# A nanobody against a DUF5131 family protein

Target, a DUF5131 family protein from the PVC group: MSGIVRETPFQTHFLLLRPRMGVSIESEDFLSRIDHLRQCNAQIRFLSLEPLLGPLPKLDLKEIDWVIAGGESGPNARSVEVEWVREIRDQCLAAGVPHFFKQWGRLSNNPDETDPTAKENGGRAKGGRLLDGRTWNLS

Starting nanobody, numbered sequentially like the target: QVQLQESGGGLVQPGGSLRLSCAASGSILRLAEVGWYRQPPGKQREWVATIDFLDRTDYADSVKGRFAISRDNAKNTVYLQMNDLKPEDTAVYYCNARGKYGDSWGQGTQVTVSS

Here is the predicted structure of the unmutated complex.
Amino acid sequence: MSGIVRETPFQTHFLLLRPRMGVSIESEDFLSRIDHLRQCNAQIRFLSLEPLLGPLPKLDLKEIDWVIAGGESGPNARSVEVEWVREIRDQCLAAGVPHFFKQWGRLSNNPDETDPTAKENGGRAKGGRLLDGRTWNLS
Amino acid sequence: QVQLQESGGGLVQPGGSLRLSCAASGSILRLAEVGWYRQPPGKQREWVATIDFLDRTDYADSVKGRFAISRDNAKNTVYLQMNDLKPEDTAVYYCNARGKYGDSWGQGTQVTVSS
Repeated sequence: MSGIVRETPFQTHFLLLRPRMGVSIESEDFLSRIDHLRQCNAQIRFLSLEPLLGPLPKLDLKEIDWVIAGGESGPNARSVEVEWVREIRDQCLAAGVPHFFKQWGRLSNNPDETDPTAKENGGRAKGGRLLDGRTWNLS
Repeated sequence: QVQLQESGGGLVQPGGSLRLSCAASGSILRLAEVGWYRQPPGKQREWVATIDFLDRTDYADSVKGRFAISRDNAKNTVYLQMNDLKPEDTAVYYCNARGKYGDSWGQGTQVTVSS
């Protein structure tokens, strides 16, 4: 499932938020969506790497303003590997692109058994939200 | 840090409705994932509802169908419409904003549903 469909006849894979445009990339199979996003005239272009369902080691972040990443949550949620999450963070840091790490999705995905956010607020954290000891809130 | 202020709490009878507001200075709630949480008397804080960057919403099972979260970017405010209130909804309600300027909490607003 590629993302939220807005009421436009031409954009089944674009996430529209005025004046922002984004694309969902769950795995390498959808990387061409980034090229299409760059062709759009938007003030803010963002990537939604959620749910993250595979590695994305070769992201081209030119002209990308934000990256959002996270694991799948809910019934039958698929797993995410910590290495996939770290790769995205590291690529964003190297490119100077703000990165938001939303959640691990499931507790079993979280490599940090001590992460206090995994059990706060009656379980809302959906596996926790710390990546290597900190939050990543578009910073 | 974002400065958040909740309002709209109060005393209401079972079956009644309240609308909570979470306001911030500036335009920063449009750049945040915003959630409502509540702390019932003598219990730990628990999640109620979230609205993300893309206005996708999610709800705790205990409030689904009764509560609705929404965002008004022009007013830099997030709302929680609470309908069909029950005594177990009694709690201090907090908003949380997580985004570009960090992870911020308001000071809370009391909701009391009296039987």

All structures and binding effects here are computed, not measured.

## Contacts across the CDRs

E33Y+L54Y+G99N: keep or toss, on predicted binding? In the starting binder, our incumbent, E33 pairs with target K102, L54 lies against target I4, L15 and F46, and G99 grazes target N137.

Result: Toss; predicted binding worsens greatly. No reliable pose emerges. Losing a salt bridge while enlarging two other side chains may spoil the fit.

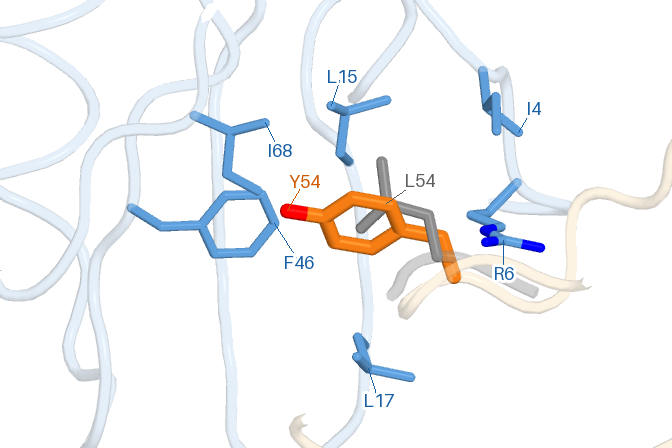
L54Y near target I4, L15 and F46, overlaid on the earlier pose, with the old side chain gray, the new orange and target residues blue. These views use one predicted model apiece and draw its polar contacts as dashes; the text counts only contacts that most of the models share.

Does L31I+D103F improve predicted binding? Binder L31 in CDR1 rests on target W66, and D103 in CDR3 forms a salt bridge with target R129.

Result: No, it makes predicted binding worse, and the pose is uncertain. Phenylalanine cannot replace the charge pair, and isoleucine's branching may fit poorly.

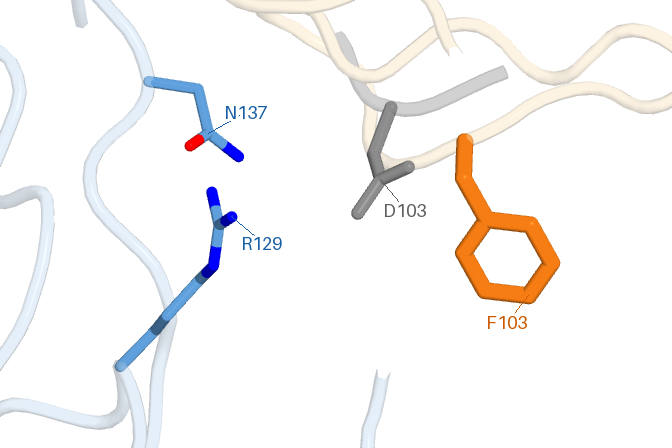
D103F beside target R129 and N137.

Is R98E+K100R a predicted gain, loss or neutral? Binder R98 contacts target F100, R129 and N137 and hydrogen-bonds to N137 and the backbone of F101 and K102. Binder K100 brushes target N137 and L138.

Result: Loss, with no dependable pose. Glutamate might complement target R129, but cannot donate arginine's hydrogen bonds.

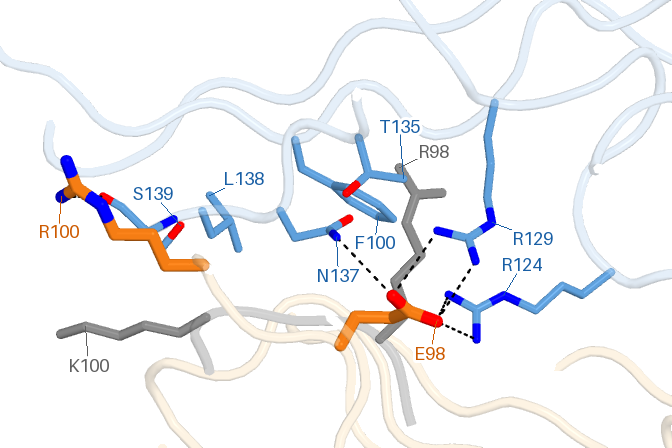
R98E+K100R near target F100, R129 and N137.

## The target's hydrophobic strands

F53P+R56G+R98Y: keep or toss? In CDR2, binder F53 covers target I68, F100 and L138, while R56 touches target I4 and pairs with E50, close to the like-charged K102. Binder R98 holds the hydrogen bonds just described.

Result: Toss; predicted binding falls sharply, and the placement is unreliable. Proline and glycine strip away side-chain contacts and may reshape CDR2.

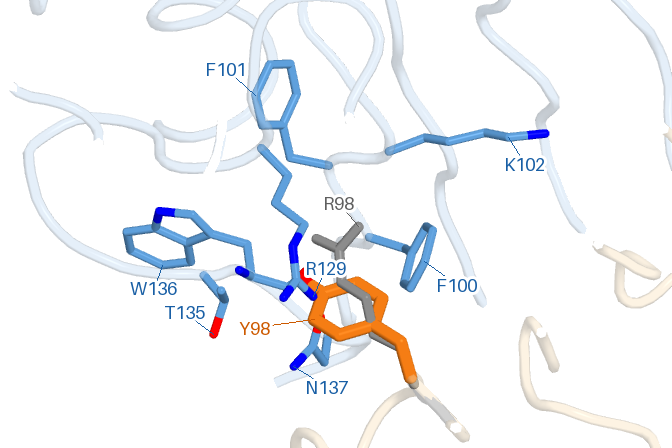
R98Y near target F100, R129 and N137, overlaid on the earlier pose.

Would T50P+F53I+R98G make the binder stick better? Binder T50 only skims target R124, whereas F53 and R98 both lean on target F100.

Result: No, predicted binding is much worse. No trustworthy pose results. Proline may distort the strand entering CDR2, and glycine leaves position 98 nothing to pack with.

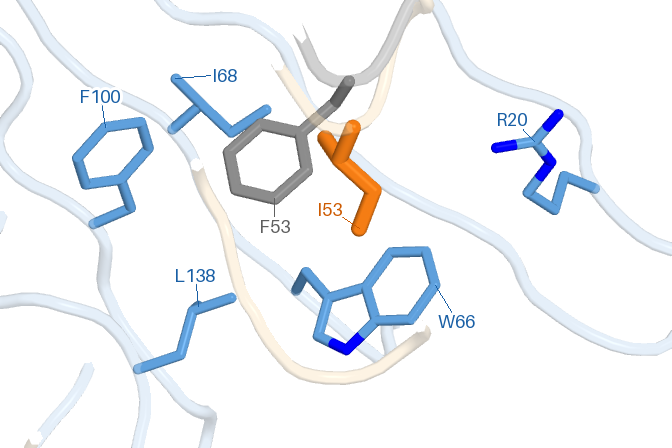
F53I among target W66, I68, F100 and L138.

How would you label F53Y+R98L: gain, loss or neutral? Binder F53 sits on target I68, F100 and L138, and R98 reaches the backbone of target F101 and K102.

Result: Neutral in the prediction. In a shifted pose, binder Y53 meets target F46, W66 and I68 and hydrogen-bonds to S48, E50 and, through backbone, R20. Binder L98 keeps packing against target F100, R129 and N137. The new contacts may simply offset arginine's lost hydrogen bonds.

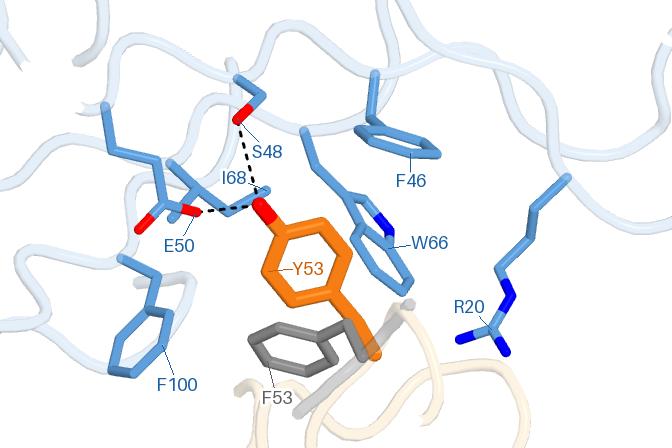
F53Y among target R20, F46, S48 and E50.

L54F+R56N+D103L: keep or toss? Binder L54 nestles against target I4, L15 and F46, while R56 and D103 pair with target E50 and R129, respectively.

Result: Toss; predicted binding worsens, without a credible pose. Removing both salt bridges is a plausible cause, though the ring at 54 could also crowd its neighbours.

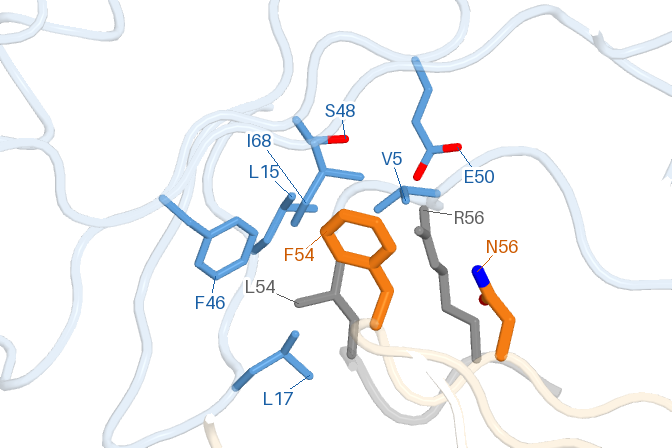
L54F+R56N near target L15, F46 and E50.

Does R56K+G99L strengthen binding? Binder R56 contacts target I4 and E50, and G99 hardly reaches target N137.

Result: No, predicted binding stays roughly where it was. The binder shifts, and K56 merely brushes target K102. Binder L99 gains a backbone hydrogen bond to target N137 and binder K100 meets target S139, perhaps compensating for the lost salt bridge.

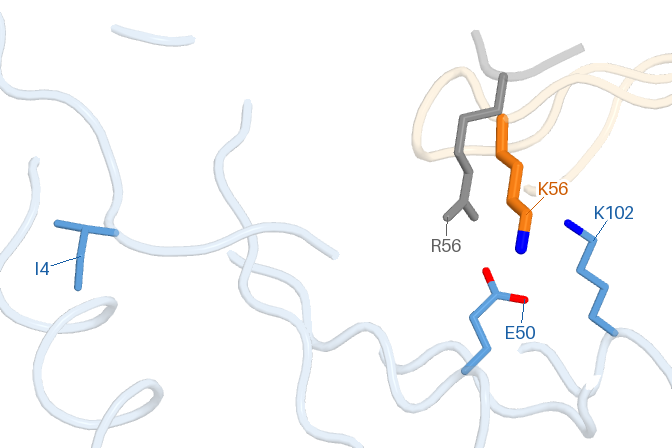
R56K near target I4, E50 and K102.

Gain, loss or neutral for L31N+F53W? Binder L31 rests on target W66, and F53 on target I68, F100 and L138.

Result: A predicted loss, with the pose in doubt. Asparagine offers less nonpolar surface than leucine, and tryptophan may be too bulky.

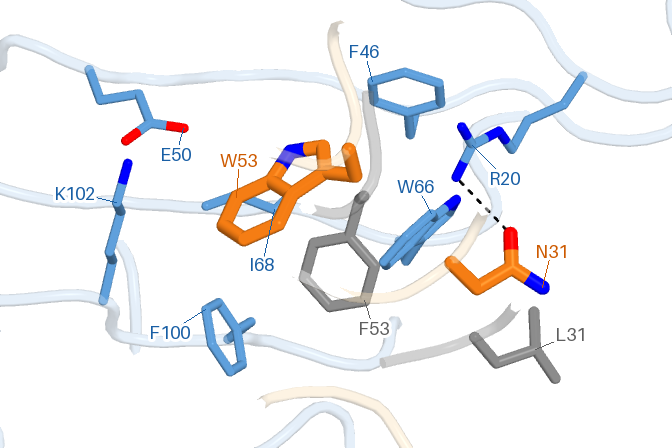
F53W+L31N near target W66, I68 and F100.

## Around the target's F100 and R129

R30S+R98L+D103E: keep or toss? Binder R30 lies near target R20, and R98, despite its hydrogen bonds, lies near target R129, both like-charge pairings. Binder D103 bridges to target R129.

Result: Keep; predicted binding improves, and this variant becomes the incumbent. The pose moves, leaving binder S30 grazing target L138 and L98 against target F100, R129 and N137. Relief of repulsion may outweigh binder E103 losing the bridge and approaching the acidic target E120. R98L also appeared in a neutral variant, so it cannot take sole credit.

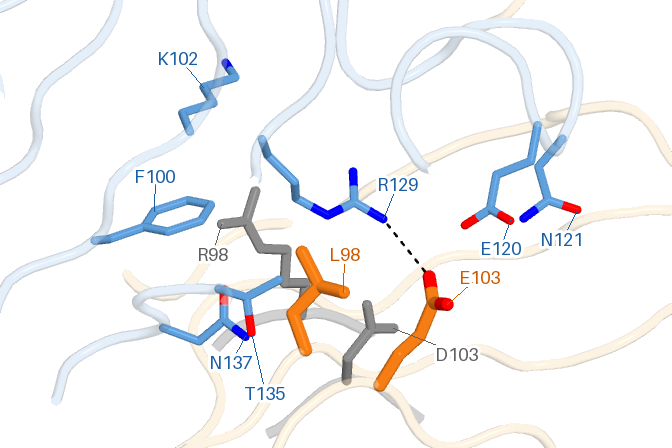
R98L+D103E near target F100, E120 and R129.

Will S30Y+L98K+E103K bind better than the new incumbent? Binder S30 lightly touches target L138, L98 lies against target F100, R129 and N137, and E103 is near target E120.

Result: No, predicted binding is worse. In an altered pose, binder Y30 gains target W66, but K98 only skims target N137 and K103 only skims target E120. Lost packing and added positive charge near a basic surface probably cost more than the tyrosine adds.

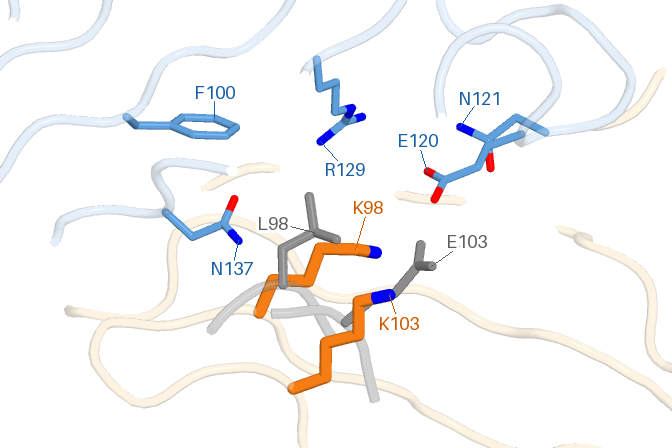
L98K+E103K near target F100, E120 and R129.

Which label fits E33F+F53S: gain, loss or neutral? Binder E33 now touches target F100 and pairs with R124. Binder F53 contacts target W66, I68, F100 and L138, with a backbone hydrogen bond to R20.

Result: Loss, as modelled. The binder repositions, with F33 on target I68 and F100 and S53 on target F46. CDR1 gains contacts with target P19, R20 and W66, but these apparently fail to repay the lost salt bridge and packing.

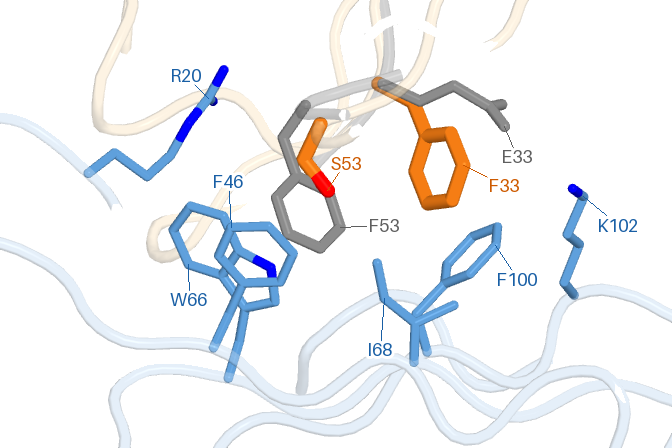
F53S+E33F near target F46, I68 and F100, with the old binder overlaid on the new pose.

F53S+L98V: keep or toss? Binder F53 spans target W66, I68, F100 and L138, and L98 contacts target F100, R129 and N137.

Result: Keep; predicted binding improves greatly, giving a new incumbent. The pose shifts, placing binder S53 on target F46 and V98 on target F100, N137 and L138. Binder L29 meets target P19, and both L29 and L31 form backbone hydrogen bonds with target R20. Smaller side chains may let CDR1 settle there. The previous variant made similar CDR1 contacts but lacked E33 and V98, so the combination seems to matter.

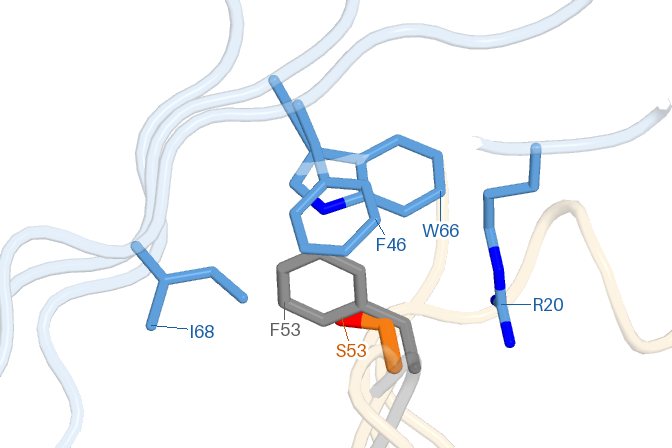
F53S near target R20, F46 and W66, with the old binder overlaid on the new pose.

## The CDR loops and the polar rim

Does T50Y+S53Y tighten binding? Binder T50 now hydrogen-bonds to target R124, and S53 touches target F46.

Result: No, it weakens predicted binding. Binder Y50 lies on target G123 and R124, while Y53 contacts target F46, W66 and I68 and hydrogen-bonds to R20, S48 and E50. However, the pose moves, and binder L29 and L31 lose their backbone bonds to target R20, although S30 gains one. The rings may push CDR1 out of its preferred position.

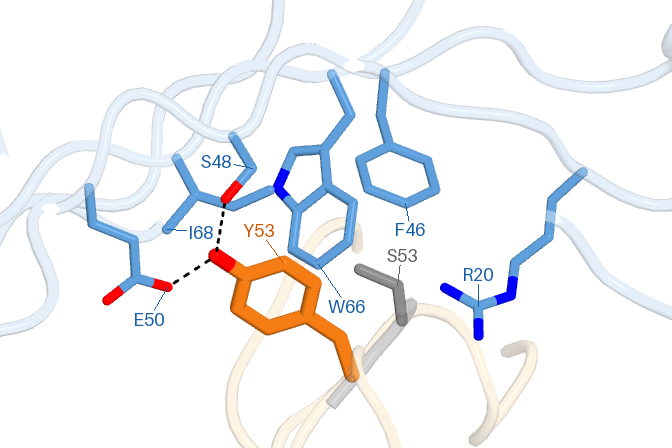
S53Y among target R20, F46, S48 and E50.

Label L31S+D52Q+E103L as gain, loss or neutral. Binder L31 has a backbone hydrogen bond to target R20, D52 sits near the like-charged target E50, and E103 now pairs with target R129.

Result: A large predicted loss, with no convincing pose. Breaking the salt bridge and shrinking L31 may outweigh any relief at 52.

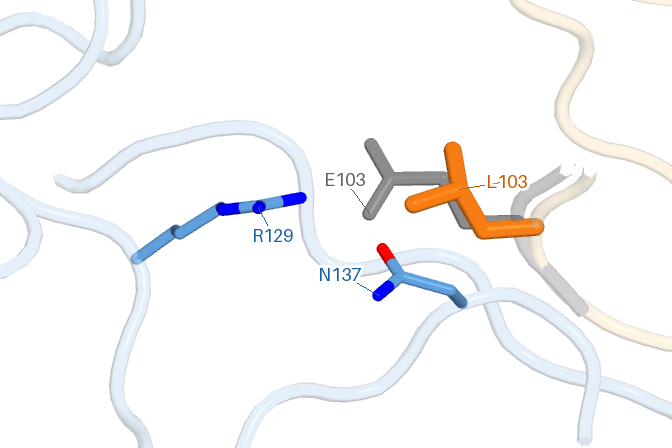
E103L beside target R129 and N137, overlaid on the earlier pose.

S30D+E33L+K100R: keep or toss? Binder S30 brushes target I44 and W66, and K100 brushes target L138 and S139. Binder E33 touches target F100 and pairs with both K102 and R124.

Result: Toss; predicted binding drops steeply. Binder D30 makes only light contacts, and L33 packs against target F100 and R124 without the salt bridges. Binder R100 and D52 gain bridges to target D65 and K102, respectively, but the framework loses target N121. Those losses probably dominate.

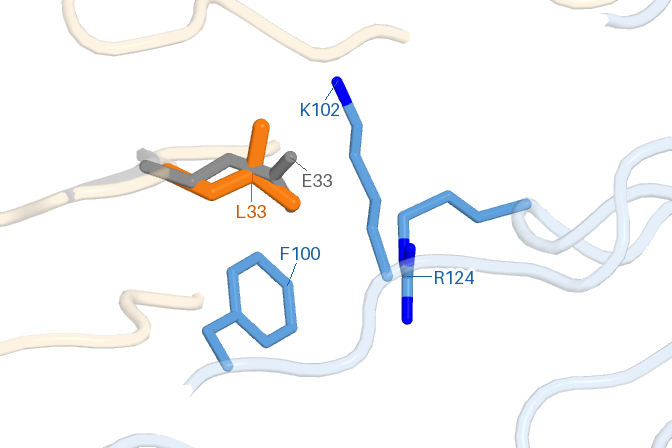
E33L among target F100, K102 and R124.

## What the target wants

The best design carries R30S+F53S+R98V+D103E and is predicted, with a confident interface, to bind far better than the start: QVQLQESGGGLVQPGGSLRLSCAASGSILSLAEVGWYRQPPGKQREWVATIDSLDRTDYADSVKGRFAISRDNAKNTVYLQMNDLKPEDTAVYYCNAVGKYGESWGQGTQVTVSS

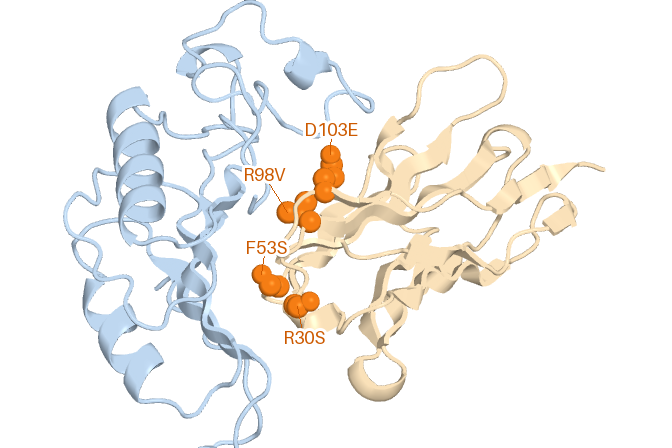
The final complex, with the target pale blue, the binder pale orange and side chains that differ from the start as orange spheres.

Mutations always came in groups, so preferences at single positions are inferences. The predictions favor acidic side chains at binder 33, facing target K102 and R124, and at 103, facing target R129. Binder 98 suits a compact aliphatic residue, best valine, against target F100, N137 and L138.

Serine at binder 53, together with V98 and E33, accompanies the preferred pose, where binder L29 and L31 form backbone hydrogen bonds with target R20 and A32 rests on target W66. Binder L54 covers target G22 and F46, and R56 engages target S48 and E50, though a variant with lysine at 56 was tolerated. Framework residues Y37, R45 and W47 hold target N121.

The predictions disfavor variants that remove the acids at binder 33 or 103, replace L31, or put rings at 54. They also lean against positive charge at 30 and 98, and against extra bulk that gains contacts while displacing CDR1.